Target, the biotin-binding subunit of a carboxyl transferase from Fervidicoccus fontis (possibly a single domain): MVVVTSKVPGKIVDILVKDGDEVKKNQVLLKIESMKMIIETRSPKDGKVEKIFVSKGDFVQKDKPLLEIS

Starting antibody Fv, with heavy (HC) and light (LC) chains each numbered sequentially: VH: EVQLVESGGGLVQPGGSLRLSCAASGFTEISPYYHWVRQAPGKGLEWVAGIRTDNGNTYYADSVKGRFTISADTSKNTAYLQMNSLRAEDTAVYYCARTELGNILYFAYWGQGTLVTVSS VL: DIQMTQSPSSLSASVGDRVTITCRASQFIYAFTLAWYQQKPGKAPKLLIYGASNLQSGVPSRFSGSGSGTDFTLTISSLQPEDFATYYCQQSRSNPYTFGQGTKVEIK

Co-folded model of the target and the binder:
Amino acid sequence: MVVVTSKVPGKIVDILVKDGDEVKKNQVLLKIESMKMIIETRSPKDGKVEKIFVSKGDFVQKDKPLLEIS
Amino acid sequence: EVQLVESGGGLVQPGGSLRLSCAASGFTEISPYYHWVRQAPGKGLEWVAGIRTDNGNTYYADSVKGRFTISADTSKNTAYLQMNSLRAEDTAVYYCARTELGNILYFAYWGQGTLVTVSS
Amino acid sequence: DIQMTQSPSSLSASVGDRVTITCRASQFIYAFTLAWYQQKPGKAPKLLIYGASNLQSGVPSRFSGSGSGTDFTLTISSLQPEDFATYYCQQSRSNPYTFGQGTKVEIK
């Protein structure tokens, strides 16, 4: 199991997965707008989305827990 | 002023059905979650169901799976709990709870509850 | 399912006492998935502590939370008359969300 954290501060503008989805390594999970750029957060491994800890519209700081991949 | 108001509780016989409503008002920015949490008389809190309204995902405790259905009508700012095949152990006060945007893991908002009594 | 076990189930204390309530999870949980609630008779629960140690807005500083992994603690440093209530821990690490069985704090 791994907790995916934000690498940048910003606003969650899109979440592309839901609880229970199967994901592949490098699959885009969600997008963060940071300094007017869209930064993609990608899965670090193949696995299953166990739980998403954030929602669209949230402002997150660096290292905020975003979701868990098992 | 943030407010959650539950309604629809009452007395019902075992095997019967009830539909609870949770009307939300006064939110300027909110998370997409509604939750139902129940409390049997003299007992602790039990999470029952949740819905994430932006994608329609629903979640249930094992004790209610197959009997209860959570839903929402976002145009009315209202969530519902359809309770079928009711049993005596479903007797409880049912609370509607919501989370804050940015803090979706914690129940920051609660209604005052509606009582459901399941008795012969 | 993750079971949450509180200790003690009830306690009697006097105004001014230091009160400690513990909560144990049946398996590891992230501290950011642990919350504490206060409930007075006839009222809905009220969020006190989120993420194991963060005070919710409007909660007096005499309340504090700590812990990680499986062991968590709620502390009231100097009990006040309005603090006599039942306290619940809750995990949101995984569905189903689960609460501890509650700790009733009564006036001695």
């Amino acid at each position: 199991m791994v907790v995916v954290t934000s690498k940048v501060p910003g606003k969650i503008v899109d979440i592309l997965v839901k609880d229970g989805d199967e994901v592949k390594k490098n699959q885009v999970l969600l997008k963060i707008e940071s300094m007017k750029m869209i930064i993609e957060t990608r899965s670090p491994k193949d696995g299953k989305v166990e739980k998403i800890f954030v929602s669209k519209g949230d402002f997150v700081q660096k290292d905020k827990p975003l979701l868990e991949i098992s | 002023e943030v407010q959650l108001v539950e309604s629809g509780g009452g007395l019902v016989q075992p095997g019967g059905s009830l539909r609870l409503s949770c009307a939300a008002s006064g939110f300027t920015e909110i998370s997409p979650y509604y939750h139902w949490v129940r409390q049997a008389p003299g007992k602790g809190l039990e999470w029952v169901a949740g819905i994430r309204t932006d994608n329609g995902n629903t979640y249930y405790a094992d004790s209610v799976k197959g009997r209860f259905t959570i839903s929402a009508d976002t145009s009315k700012n209202t969530a519902y709990l359809q309770m079928n095949s009711l049993r005596a152990e479903d007797t409880a006060v049912y609370y509607c709870a919501r989370t804050e945007l940015g803090n979706i893991l914690y129940f920051a908002y609660w209604g005052q509850g509606t009582l459901v009594t399941v008795s012969s | 399912d993750i079971q949450m076990t509180q200790s003690p189930s009830s306690l009697s204390a006097s105004v001014g006492d230091r009160v400690t309530i513990t909560c144990r999870a049946s398996q590891f949980i992230y501290a950011f998935t642990l919350a504490w609630y206060q409930q007075k008779p006839g009222k809905a629960p009220k969020l006190l502590i989120y993420g194991a140690s963060n005070l919710q807005s409007g909660v007096p500083s005499r309340f504090s939370g700590s812990g990680s992994g499986t062991d968590f603690t709620l502390t009231i440093s100097s009990l006040q008359p309005e603090d006599f209530a039942t306290y619940y821990c809750q995990q949101s690490r995984s569905n189903p969300y689960t609460f501890g069985q509650g700790t009733k704090v009564e006036i001695k």

All structures and outcomes here came from computer prediction, and none was confirmed by experiment.

## Variant 1: LC R93W

LC R93W heavily underperformed the starting template in silico. The arginine, in CDR-L3, had formed a salt bridge with target E68. With tryptophan the model could not place the antibody reliably, probably because a bulky, neutral ring cannot replace that charge pairing.

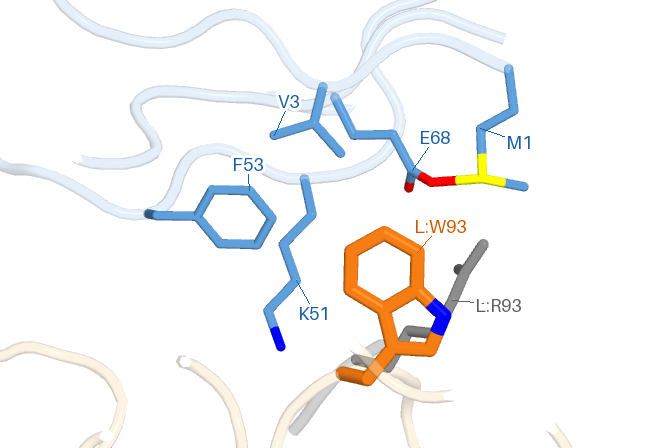
LC R93W near target V3, K51, F53 and E68, with the old side chain gray, the new one orange and target residues blue. Each close-up shows one of several predicted models, with close polar atoms joined by dashes; the discussion ignores those that don't recur across predictions.

## Variant 2: HC Y59G

HC Y59G performed about as well as the template and was not kept. This CDR-H2 tyrosine had hydrogen-bonded to target D19 and rested against it. Glycine made no lasting contact, which suggested that those interactions contributed little.

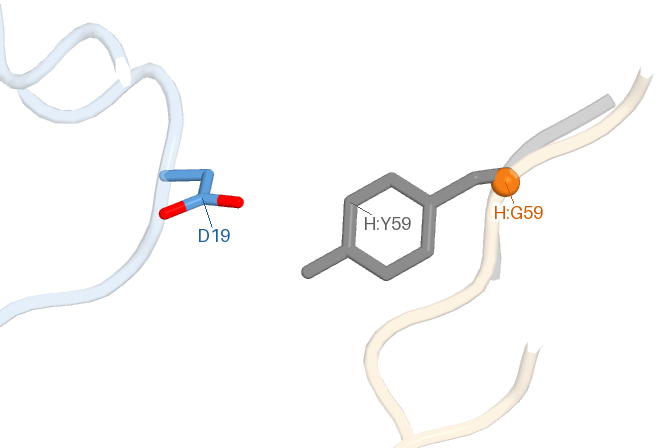
HC Y59G beside target D19.

## Variant 3: HC L101Y

HC L101Y, in CDR-H3, made no real difference, so the template stood. Leucine had only grazed target S55 through D58, whereas tyrosine packed against G57. HC I104 and LC Y30 gained packing, but HC Y59, HC G102 and LC Y97 lost interactions, and the changes may have cancelled out.

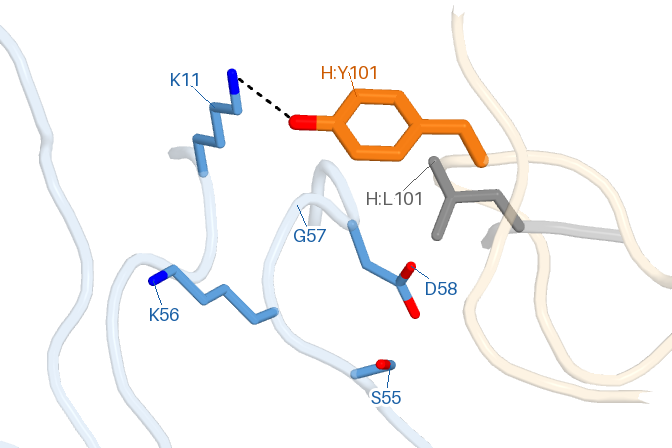
HC L101Y with target S55, K56, G57 and D58.

## Variant 4: HC Y59V

With HC Y59V, the predicted likelihood of binding was essentially unchanged, and the mutation was dropped. Valine lost the tyrosine's hold on target D19, while LC N95 picked up a hydrogen bond to that aspartate. As with glycine, the tyrosine appeared dispensable.

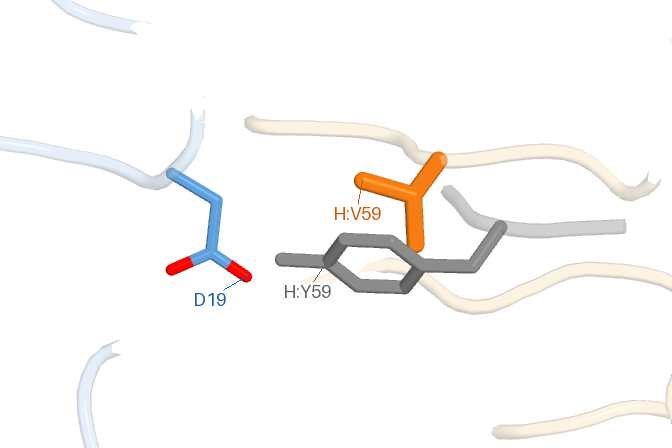
HC Y59V next to target D19.

## Variant 5: HC Y106F

HC Y106F outperformed the template in silico and replaced it. Neither residue at this CDR-H3 position touched the target consistently, so the contacts did not explain the gain. Removing the hydroxyl may have helped the loop settle.

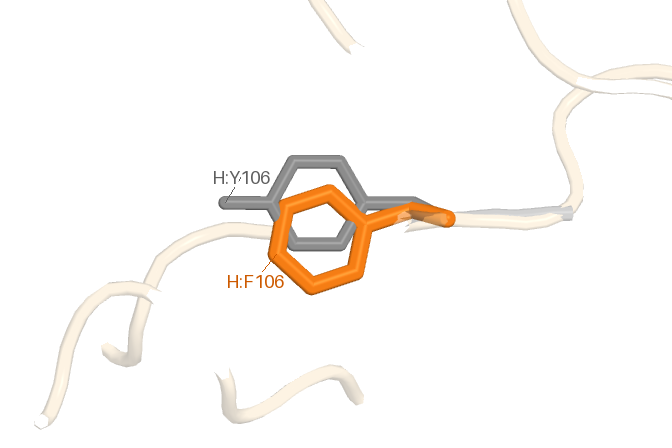
HC Y106F, with no target residue near enough to show.

## Variant 6: HC G102N

HC G102N came out level with the template and was left behind. The CDR-H3 glycine had hydrogen-bonded through its backbone to target D58. Asparagine instead packed on D58, bonded to the backbone of target F59 and used its own backbone to reach target K64. HC L101 also gained a backbone bond to target S55, yet the richer network brought no net benefit.

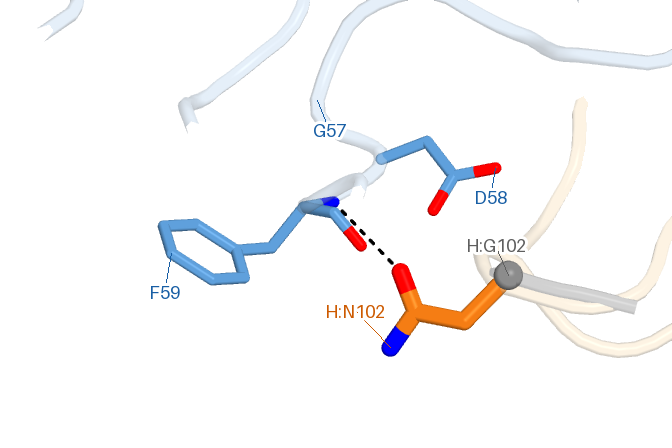
HC G102N with target G57, D58 and F59.

## Variant 7: HC L105D

HC L105D was less likely to bind than the template, by the model. The CDR-H3 leucine had packed against target F53. Aspartate gave that up for a salt bridge with target K51, and HC N55 lost its packing on target K18. The new charge pair apparently did not repay the loss of nonpolar cover over F53.

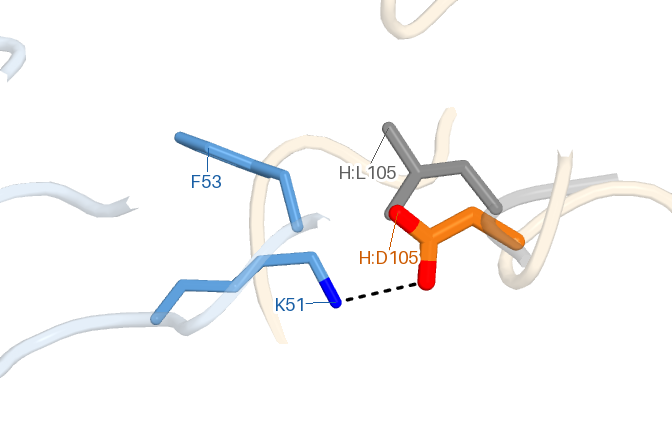
HC L105D near target K51 and F53.

## Variant 8: LC F32M

LC F32M, in CDR-L1, underperformed in silico. Phenylalanine had lain against target F53 and P65. Methionine kept both and reached target K64, while LC Y30 and LC T33 added packing nearby. A flexible chain may have matched this patch less well than a flat ring, despite the extra contacts.

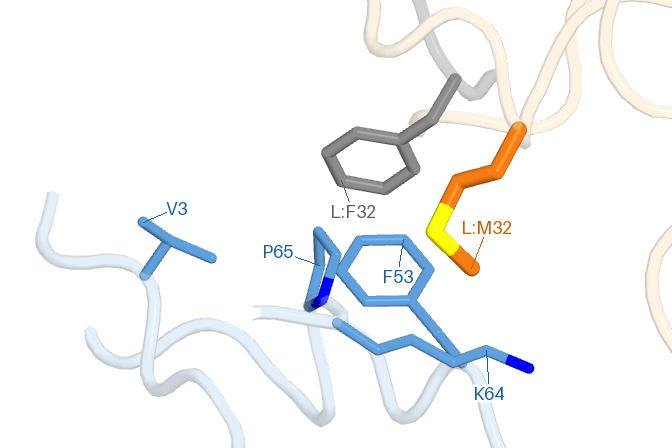
LC F32M among target V3, F53, K64 and P65.

## Variant 9: HC I104T

By the model, HC I104T was much less likely to bind. Isoleucine had pressed against target F53 and V54 from CDR-H3, and threonine left the complex without a dependable predicted arrangement. Both side chains are beta-branched, so the likely cause was threonine's smaller size and polar hydroxyl at a hydrophobic site.

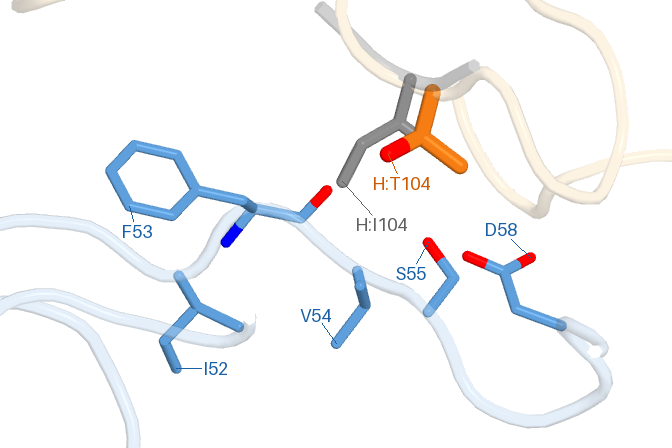
HC I104T with target I52, F53, V54, S55 and D58.

## Variant 10: LC F32S

LC F32S fell short of the template in silico. Serine lost the ring's packing on target F53 and only brushed K64 and P65. LC Y30 picked up F53 and P65, and HC L101 bonded to target S55, but HC G102 lost its bond to target D58. Serine was presumably too small and polar to fill the space.

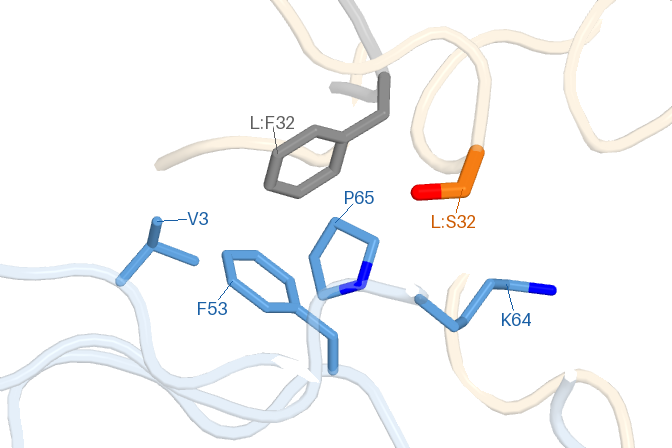
LC F32S near target V3, F53, K64 and P65.

## Variant 11: LC Y97E

LC Y97E was more likely to bind, by the model, and became the template. The CDR-L3 tyrosine had packed on target K51 and hydrogen-bonded to it. Glutamate formed a salt bridge with that lysine, and LC S92 added a backbone hydrogen bond to it. Unlike HC L105D, this mutation paired with K51 without giving up packing on target F53, which may explain the difference.

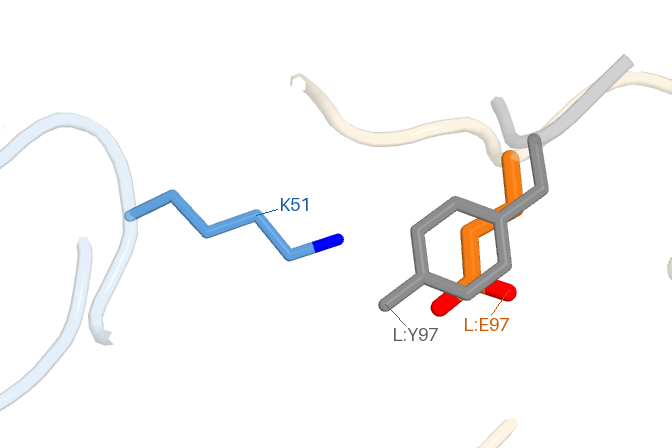
LC Y97E beside target K51.

## Variant 12: HC N55D

HC N55D, in CDR-H2, outperformed the template in silico and was carried forward. Asparagine had skimmed target K18, and aspartate made no consistent contact. Elsewhere, HC R52 bonded to the backbone of target V17, and LC N95 replaced HC Y59 as a hydrogen-bond partner of target D19. Longer-range attraction to K18 was a plausible contributor, though no salt bridge appeared.

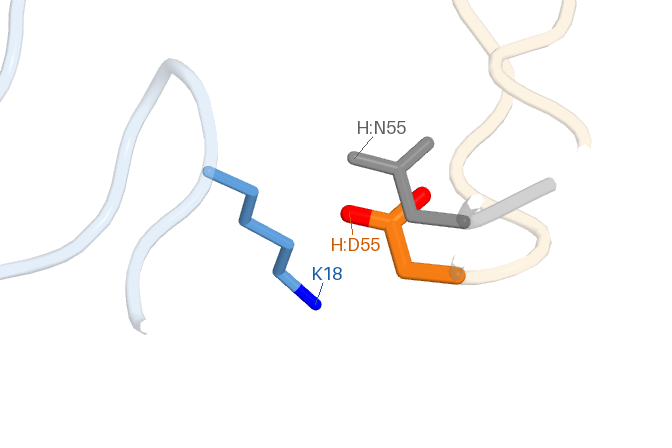
HC N55D near target K18.

## Variant 13: LC P96L

The model rated LC P96L more likely to bind, making it the next template. Neither proline nor leucine held a contact with the target, so any effect was probably indirect, perhaps through the shape of CDR-L3. HC R52 moved its hydrogen bonding from the backbone of target V17 to that of I52 and V54, and HC P32 packed on target S55. Meanwhile, HC N57 and HC Y59 lost their packing on target K18 and D19, respectively.

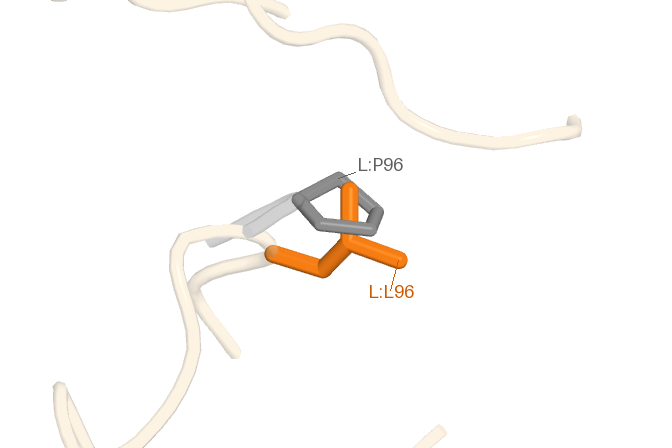
LC P96L, with no target residue within drawing range.

## Variant 14: LC F32Y

LC F32Y underperformed the template in silico. Tyrosine packed on target F53 and P65 as phenylalanine had, although HC L101 lost its packing on target D58. The local contacts gave no clear reason, but the added hydroxyl may have fitted poorly in a snug, nonpolar site.

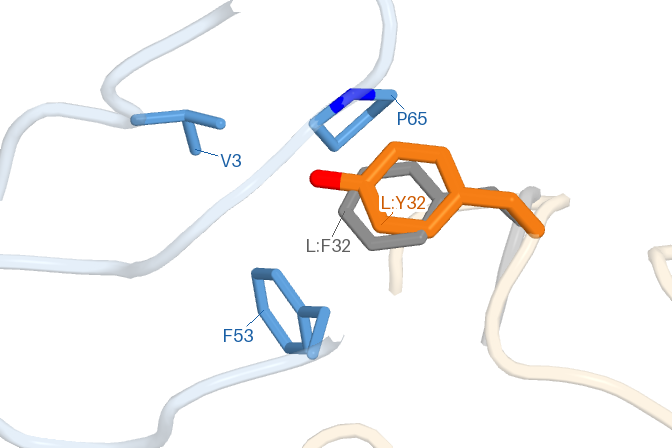
LC F32Y with target V3, F53 and P65.

## Variant 15: HC L101R

HC L101R tied with the template and was not adopted. Leucine by now packed on target G57 and D58. Arginine preserved that packing, bonded to the G57 backbone and formed a salt bridge with D58. Together with the earlier tyrosine, this suggested a tolerant position where added interactions earned little.

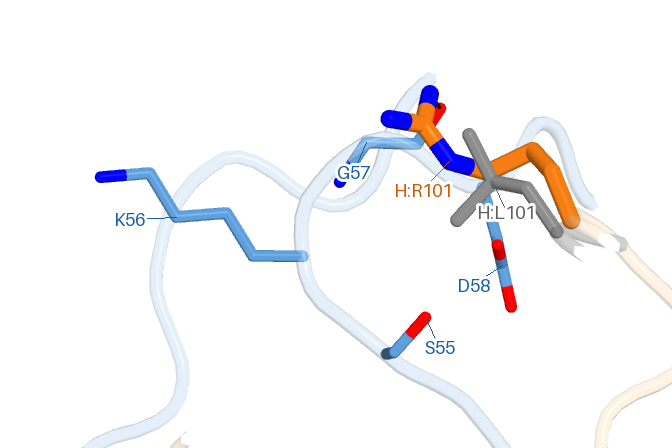
HC L101R alongside target S55, K56, G57 and D58.

## Variant 16: HC I30S

HC I30S had no appreciable effect in silico, and the template stayed as it was. Neither side chain at this CDR-H1 position engaged the target steadily, consistent with a site outside the interface.

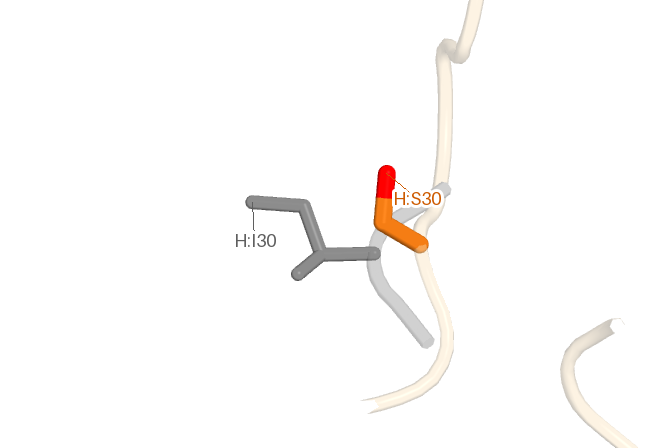
HC I30S, with no target residue close enough to appear.

## Variant 17: LC F32I

LC F32I was far less likely to bind than the template, by the model. Isoleucine retained packing on target F53 and P65 and added K64, while LC Y30 also reached F53. Those contacts did not account for so large a drop. With methionine, serine and tyrosine also underperforming, the site seemed to favor phenylalanine's particular flat, nonpolar shape.

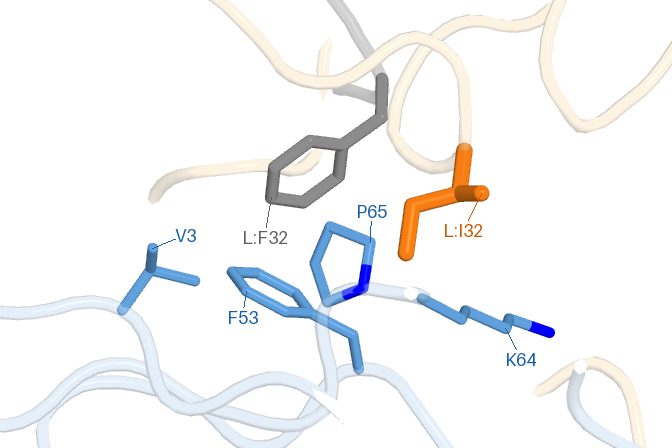
LC F32I among target V3, F53, K64 and P65.

## The resulting design

The best design overall was variant 13, which combined HC Y106F, HC N55D, LC Y97E and LC P96L. It far outperformed the starting antibody in silico, and its interface was predicted with confidence.

Final sequence: VH: EVQLVESGGGLVQPGGSLRLSCAASGFTEISPYYHWVRQAPGKGLEWVAGIRTDDGNTYYADSVKGRFTISADTSKNTAYLQMNSLRAEDTAVYYCARTELGNILFFAYWGQGTLVTVSS VL: DIQMTQSPSSLSASVGDRVTITCRASQFIYAFTLAWYQQKPGKAPKLLIYGASNLQSGVPSRFSGSGSGTDFTLTISSLQPEDFATYYCQQSRSNLETFGQGTKVEIK

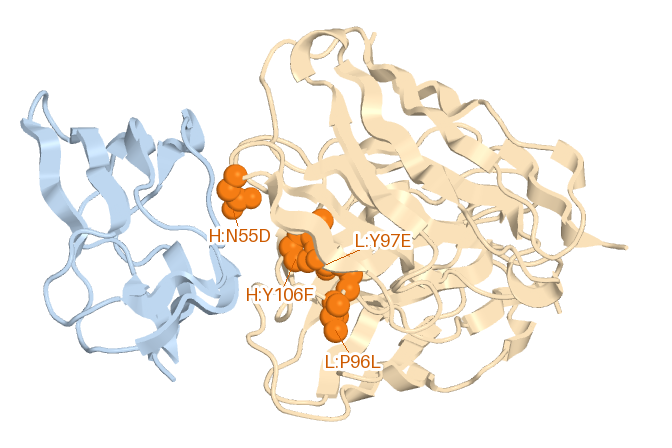
The whole final complex, with the target pale blue, the antibody pale orange and side chains that differ from the start shown as orange spheres.

## What this target wants from a binder

The predictions favored nonpolar cover around target F53: isoleucine at HC 104 against F53 and V54, leucine at HC 105 against F53, and phenylalanine at LC 32 against F53 and P65. Beside that patch they favored complementary charges, with arginine at LC 93 for target E68 and glutamate at LC 97 for target K51. In the final model, LC S92, S94 and N95 also surrounded K51, LC Y30 engaged target V3 and E68, and HC R52 bonded to the target backbone at I52 and V54, though these positions were never mutated.

The model also preferred aspartate at HC 55, which packed on target K18 in the final complex, along with phenylalanine at HC 106 and leucine at LC 96, both apparently acting indirectly. HC 30, 59, 101 and 102 tolerated the substitutions tried, without benefit.

The changes to avoid, by these predictions, were polar residues in the F53 patch, a bulky neutral residue in place of LC R93, and even conservative replacements of LC F32. Extra contacts alone were a poor guide to predicted binding.